The target is phage protein U, from Bacillota, or possibly one domain of it: MAKVGSFGDIVFEVSEKKTLTFANFERKGSARWSDHEILNYKPISEFIGSSLEELSFTILLKAELGVNPLKELERLRKMRDTGKVAPLIIGERPVSENQWSIQQLSESYKTIDDQGNVLSAEVNLGLKEYYAKKMVT

The starting minibinder is: SELEEVEAIIERLERRMERLERKMEENANDSAEGLYYGLNFQMAQQRYERAMALREEIIAELEAQQ

Predicted structure:
């Protein structure tokens, strides 16, 4: 069976590994990270642990996974437009302990049946990490 | 020191990125695992770049105080 992931309640198939191969190939093809000298300063108070990350990757919404690609795309657009956050899970494993919001969303319909029903859609997601801390105000 | 702390973080991120690269290779034929490790590599890479920039800032501050 194809491996699946989810963003909130939206189930998707993991895209072709070309995107992951480019990231992996670039890191593996470099020498171990350059020993660049780093100059420029500011006092340090919230380094590393407070930085929010951005992810960019491609997913497939396929009807054969029990989802309606158009309906799920509408859900994704609504999440983007309302700033909703959700966990990101790949193969039963959360990508991080934090939730994510959609910053960028682009779609391409890949397969349509003879009645005009979209059977699969490719979606490029740009996500921004959101720390799910308890709000006090 | 703050410089020693950042350099320790950089070393940990370098080791993590190496492990994630190996995991991506080991799982090249498993789309879900490949994507999982690739996304985590992307996150570690971004944190590494921030840590390197922060190291620069600390060094510059120390040199300005001499």
């Amino acid at each position: 069976m194809a491996k699946v992931g989810s963003f909130g309640d939206i189930v998707f198939e993991v895209s072709e590994k070309k995107t992951l191969t480019f990231a992996n190939f670039e890191r593996k093809g470099s020498a171990r990270w350059s020993d660049h000298e780093i100059l420029n300063y500011k006092p340090i108070s919230e380094f590393i642990g407070s930085s929010l990350e951005e992810l960019s990757f491609t997913i497939l919404l396929k009807a054969e996974l029990g989802v309606n690609p158009l309906k799920e795309l509408e859900r994704l657009r609504k999440m983007r437009d309302t700033g909703k956050v959700a966990p990101l899970i790949i193969g039963e494993r959360p990508v991080s302990e934090n939730q994510w919001s959609i910053q960028q969303l682009s779609e391409s319909y890949k397969t349509i049946d003879d009645q005009g029903n979209v059977l699969s859609a490719e979606v490029n997601l740009g996500l921004k990490e959101y720390y799910a801390k308890k709000m006090v105000t | 020191s703050e410089l020693e702390e950042v350099e320790a973080i950089i070393e940990r991120l370098e080791r993590r990125m190496e492990r994630l690269e190996r995991k991506m290779e080991e799982n090249a034929n498993d789309s879900a695992e490949g994507l999982y490790y690739g996304l985590n590599f992307q996150m570690a890479q971004q944190r590494y770049e921030r840590a390197m920039a922060l190291r620069e800032e600390i060094i510059a501050e120390l040199e300005a105080q001499q």

All structures and binding effects described here are predicted by computation, not measured in a laboratory.

## Candidate 1

With tyrosine in place of the binder's Leu35, affinity probably sinks far below that of the starting design, our baseline. Leu35, on the second helix, nestles against the target's Val14, Leu20, Phe57 and Ile90. The variant cannot be placed reliably, suggesting that this hydrophobic patch accommodates a larger, hydroxyl-bearing ring poorly.

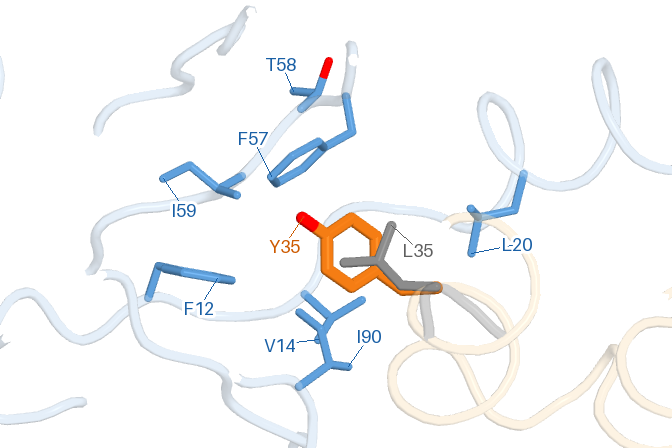
Tyrosine in place of Leu35, overlaid on the earlier pose near target Val14, Phe57 and Ile90, with the old side chain gray, the new orange and target residues blue. Only one of the repeated predictions is pictured each time, with dashes for its possible hydrogen bonds; the text goes by what most predictions agree on, which may be fewer bonds.

## Candidate 2

If you put glutamine in place of Arg47, predicted binding goes down sharply. This second-helix arginine forms salt bridges with the target's Glu53 and Glu129. Neutral glutamine cannot pair charges, which may explain why the variant finds no dependable binding position.

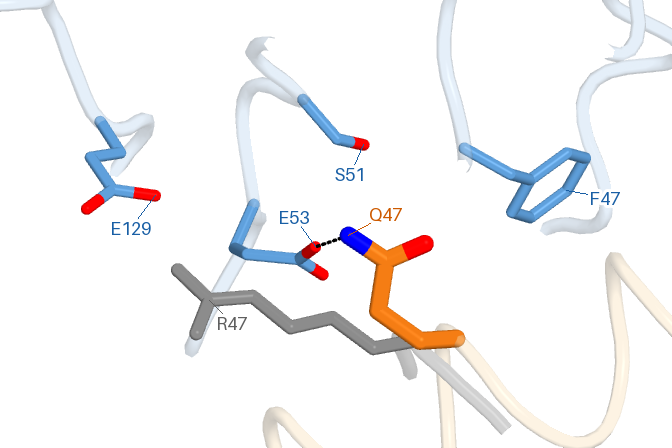
Glutamine in place of Arg47, with target Glu53 and Glu129.

## Candidate 3

Next comes leucine in place of Gly34: probably tighter than the baseline. The glycine, early in the second helix, only grazes the target's Leu20, whereas leucine rests against its Lys18. The binder also shifts: its Ile9 meets target Ser45, its Gln42 moves a backbone hydrogen bond from target Glu54 to Ser56, and its Tyr37 loses one to target Arg93. Added packing and leucine's greater preference for helices may both help. This becomes the baseline.

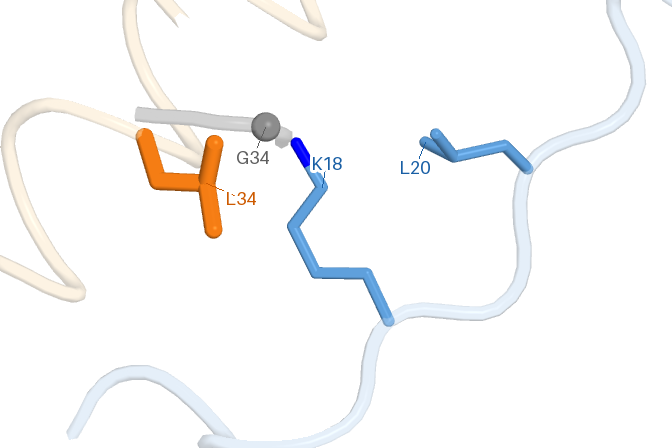
Leucine in place of Gly34, with target Lys18 and Leu20.

## Candidate 4

Introducing aspartate in place of Glu49 should make binding no different. The glutamate merely brushes the target's Arg27, and the shorter acid makes no lasting contact, so little seems to be at stake. The baseline stands.

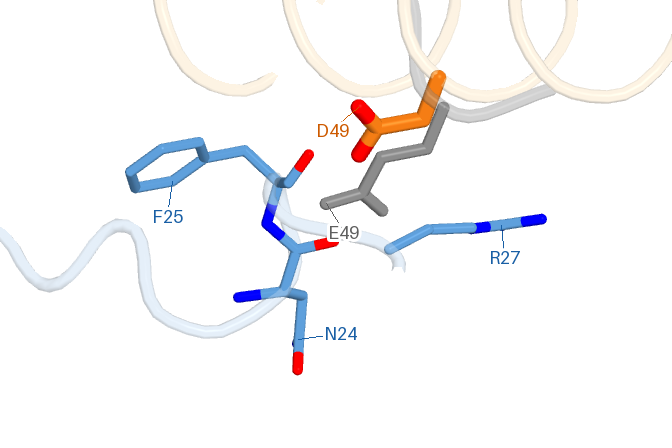
Aspartate in place of Glu49, near target Arg27.

## Candidate 5

For this binder, lysine in place of Glu33 with threonine in place of Glu57 is predicted to be binding-neutral. Glu33 gives up a salt bridge to the target's Arg93. Glu57 gives up contact with the target's Asp35 and Leu39, but its unfavorable closeness to Asp35's negative charge also ends. Neither replacement engages the target steadily. Loss and relief may cancel, and neither change is kept.

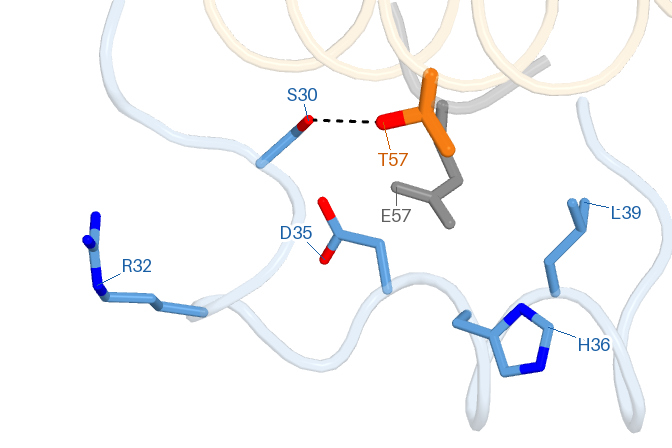
Threonine in place of Glu57, near target Asp35 and Leu39.

## Candidate 6

With glutamate in place of Asp30 and aspartate in place of Gly38, affinity probably falls well below the baseline. Asp30, in the loop between the helices, skims the target's Lys3, and Gly38 has no stable partner. The variant has no convincing placement. An acid at 38 might crowd the interface, but these sparse contacts explain little, and either change could be responsible.

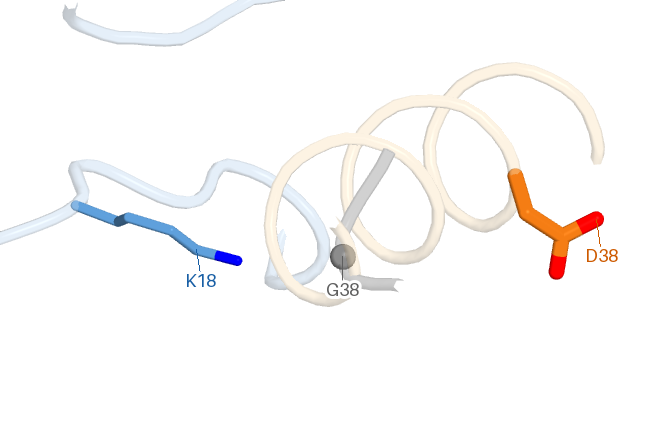
Aspartate in place of Gly38, overlaid on the earlier pose near target Lys18.

## Candidate 7

If you put tyrosine in place of Leu54 and histidine in place of Glu57, modelled binding stays put. The tyrosine keeps leucine's contacts with the target's Ile38 and Ile44 and reaches its Phe47. The histidine hydrogen-bonds to the target's Asp35, where glutamate faced a like charge. These look favorable, but the binder's Ile9 and Ala32 lose contacts, perhaps offsetting them. The baseline is retained.

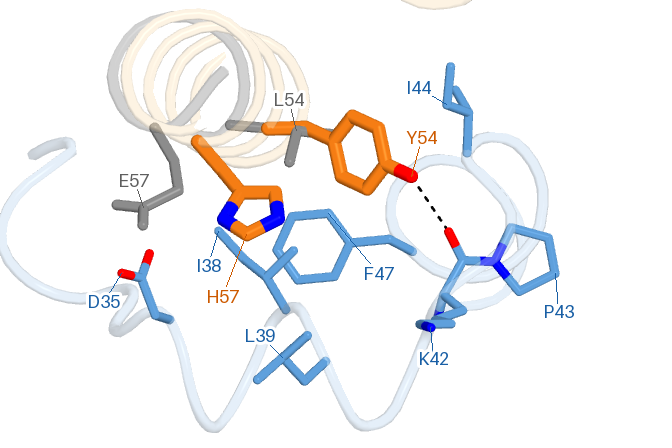
Tyrosine in place of Leu54 and histidine in place of Glu57, with target Asp35, Ile38, Ile44 and Phe47.

## Candidate 8

Consider methionine in place of Arg47: probably looser than the baseline. Arginine here hydrogen-bonds to the backbone of the target's Gly49 and pairs with its Glu53. Methionine only leans on the target's Ile48. As with glutamine, the missing positive charge is a likely cause.

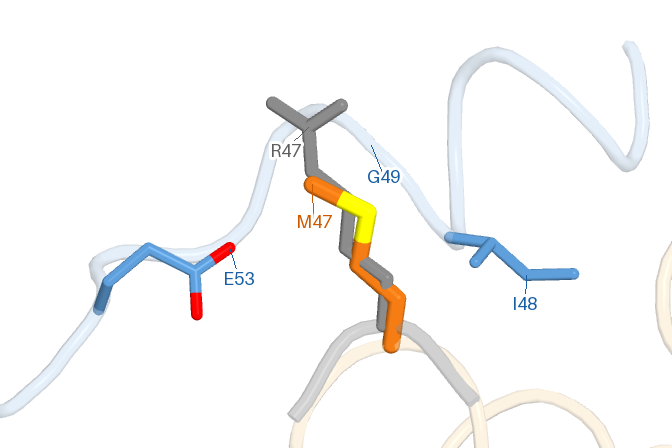
Methionine in place of Arg47, with target Ile48, Gly49 and Glu53.

## Candidate 9

Introducing tryptophan in place of Leu35 and leucine in place of Phe41 should make binding much weaker. Position 41 touches the target's Phe22 either way. Tryptophan keeps the target's Val14 and Phe57 and adds Ser15 and Thr58, but loses Ile90. Excess bulk at 35 would fit the tyrosine result, though the change at 41 may contribute.

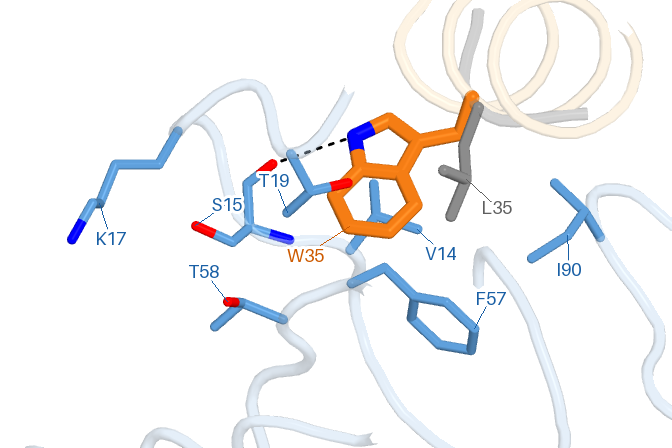
Tryptophan in place of Leu35, with target Val14, Ser15, Phe57, Thr58 and Ile90.

## Candidate 10

For this binder, tyrosine in place of Leu13 with lysine in place of Arg47 is expected to help binding. On the first helix, Tyr13 lightly touches the target's Ile48 and Gly49, where leucine had no steady partner. Lysine preserves arginine's bonds to the target's Glu53 and Gly49 and adds hydrogen bonds to the side chain and backbone of its Ser51. That richer network is a plausible explanation, but neither change is tested alone. Both enter the baseline.

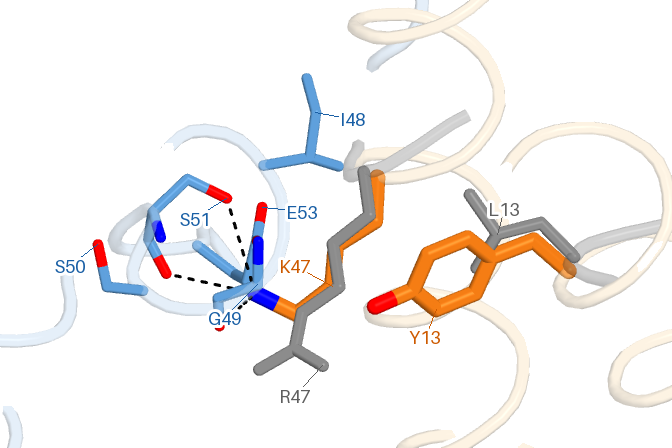
Lysine in place of Arg47 and tyrosine in place of Leu13, with target Ile48, Gly49, Ser51 and Glu53.

## Candidate 11

With asparagine in place of Glu49, affinity probably stays level with the baseline. The glutamate now lies against the target's Lys28, a contact that asparagine drops. Together with the aspartate result, this suggests that position 49 contributes little. Glu49 stays.

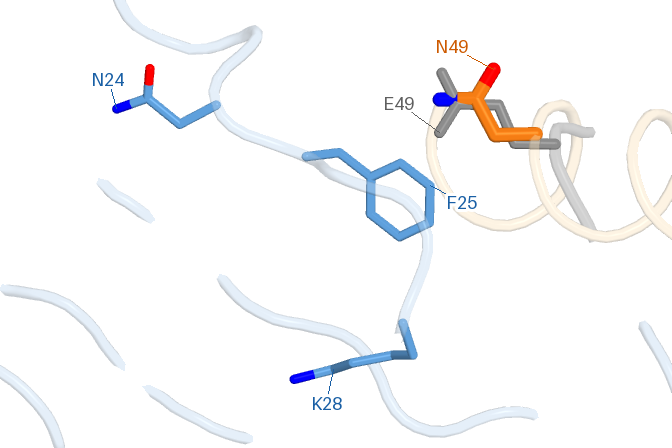
Asparagine in place of Glu49, near target Lys28.

## Candidate 12

If you put tyrosine in place of Leu39 and methionine in place of Arg50, predicted binding drops steeply. Leu39 sits among the target's Leu55, Phe57, Ile90 and Val95. Arg50 hydrogen-bonds to the target's Ser51 and Leu52 backbone and pairs with its Glu53. No trustworthy complex emerges, perhaps through crowding at 39, lost polar bonds at 50, or both.

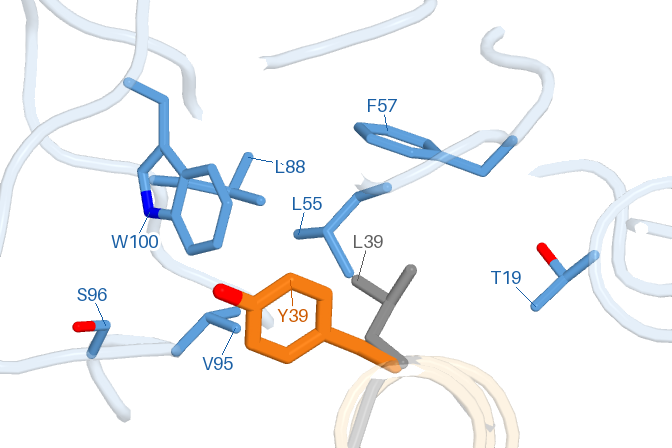
Tyrosine in place of Leu39, overlaid on the earlier pose near target Leu55, Phe57 and Val95.

## Candidate 13

Take tryptophan in place of Tyr13 and aspartate in place of Glu61: probably indistinguishable from the baseline. Tryptophan, like tyrosine, only grazes the target's Ile48, while position 61 trades a faint contact with target Leu39 for one with His36. Both positions appear peripheral, and neither change is adopted.

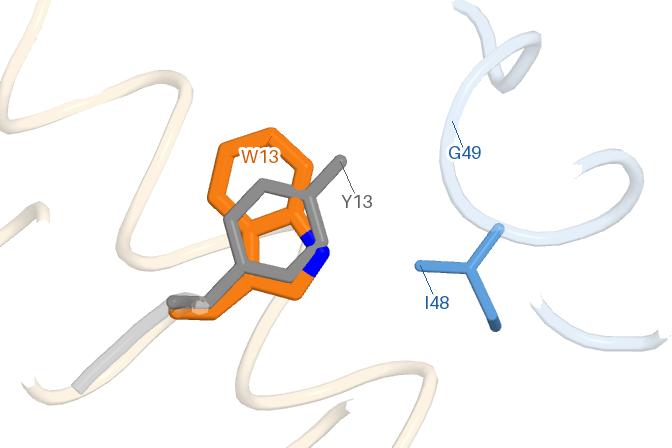
Tryptophan in place of Tyr13, near target Ile48 and Gly49.

## Candidate 14

Introducing asparagine in place of Leu35 and lysine in place of Arg50 should weaken binding greatly. The variant's position on the target becomes uncertain. Polar asparagine is a poor match for the target's Val14, Phe57 and Ile90. Lysine keeps the charge but may not reproduce arginine's bonds to the target's Ser51 and Leu52. The two effects cannot be separated.

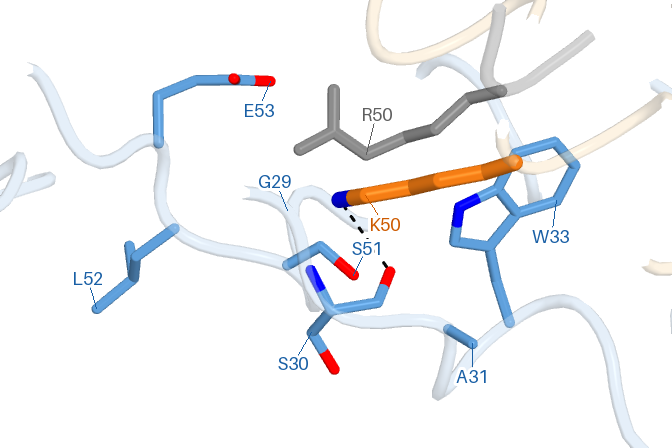
Lysine in place of Arg50, with target Ser51, Leu52 and Glu53.

## Candidate 15

For this binder, phenylalanine in place of Glu2 is predicted to hinder binding. Both residues, at the start of the first helix, touch the target's Ile44. Farther away, the binder's Lys47 and Arg50 lose hydrogen bonds to target Ser51 and Leu52, respectively. That may be the cost, although the local contact does not explain it.

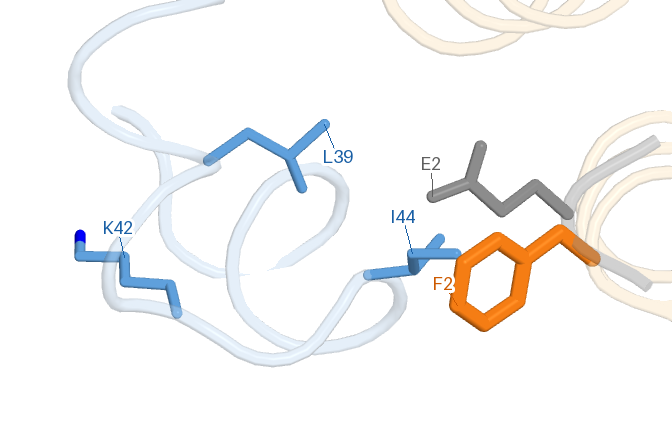
Phenylalanine in place of Glu2, with target Ile44.

## Candidate 16

With lysine in place of Gln46 and arginine in place of Glu57, affinity probably ends up far below the baseline. Gln46 hydrogen-bonds to the backbone of the target's Glu54, whereas lysine scarcely reaches its Glu53. Arg57 touches target Ile38 but forfeits glutamate's salt bridge to target Arg32. The binder's Arg50 also loses its bonds to target Ser51, Leu52 and Glu53. Earlier tolerance at 57 points toward 46, without proving it.

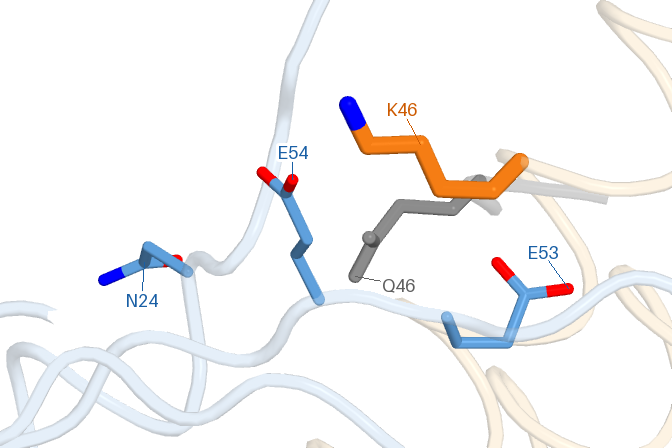
Lysine in place of Gln46, with target Glu53 and Glu54.

## Candidate 17

If you put leucine in place of Met43 and tyrosine in place of Ala51, computed binding goes down markedly. Leucine retains the target's Glu53, Leu55 and Trp100 but misses Val95. Tyrosine keeps alanine's contact with target Ile48 and adds hydrogen bonds to the backbone of Ser45 and Gly49. Lost reach at 43 or added bulk at 51 may outweigh those bonds.

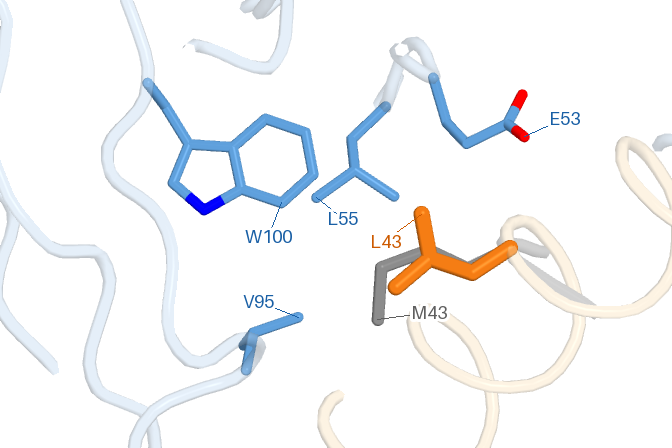
Leucine in place of Met43, with target Glu53, Leu55, Val95 and Trp100.

## Candidate 18

Now try lysine in place of Leu39: probably much looser than the baseline. No reliable binding arrangement is found. Burying a charge among the target's Leu55, Phe57, Ile90 and Val95 would be costly, and with the earlier tyrosine pairing, this suggests a preference for a moderately sized nonpolar side chain.

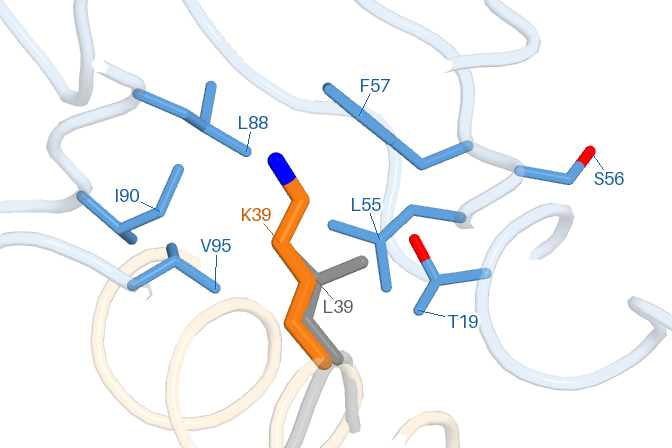
Lysine in place of Leu39, overlaid on the earlier pose near target Leu55, Phe57, Ile90 and Val95.

## The resulting design

The best design is candidate 10, which carries Tyr13, Leu34 and Lys47. It has a confidently modelled interface and is predicted to bind far better than the starting design.

Its sequence is: SELEEVEAIIERYERRMERLERKMEENANDSAELLYYGLNFQMAQQKYERAMALREEIIAELEAQQ

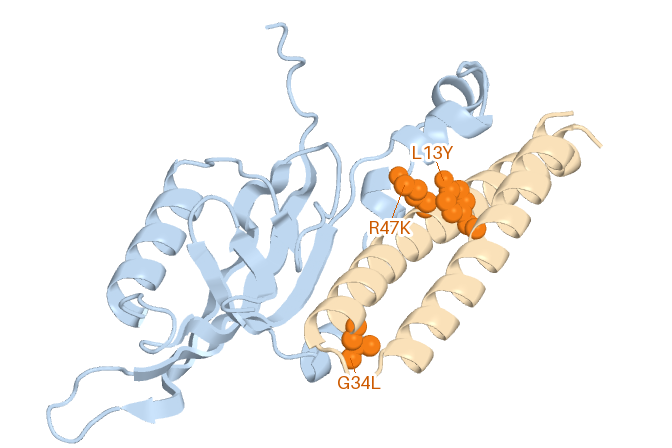
The final complex, with the target pale blue, the binder pale orange and side chains that differ from the start as orange spheres.

## What the target wants

The predictions favor a second helix that lays Leu35 and Leu39 into the target's hydrophobic patch around Phe57 and Ile90, with Met43 extending toward the target's Val95 and Trp100. Every candidate with an aromatic, polar or charged replacement at 35 or 39 fares much worse. Nearby, leucine is favored over glycine at binder position 34.

Farther along, the predictions favor a positive charge at binder position 47, facing the target's Glu53. They also support keeping the binder's Gln46 and Arg50, which hydrogen-bond to the target's backbone, though these are changed only in pairs. The binder's Ile9 and Leu54 add nonpolar contact around the target's Ile44.

Binder positions 33, 49, 54, 57 and 61 tolerate some changes without predicted gain. The predictions argue against removing the charge at 47, placing phenylalanine at 2, or accepting new contacts at the expense of the central hydrophobic fit and the polar network beside it.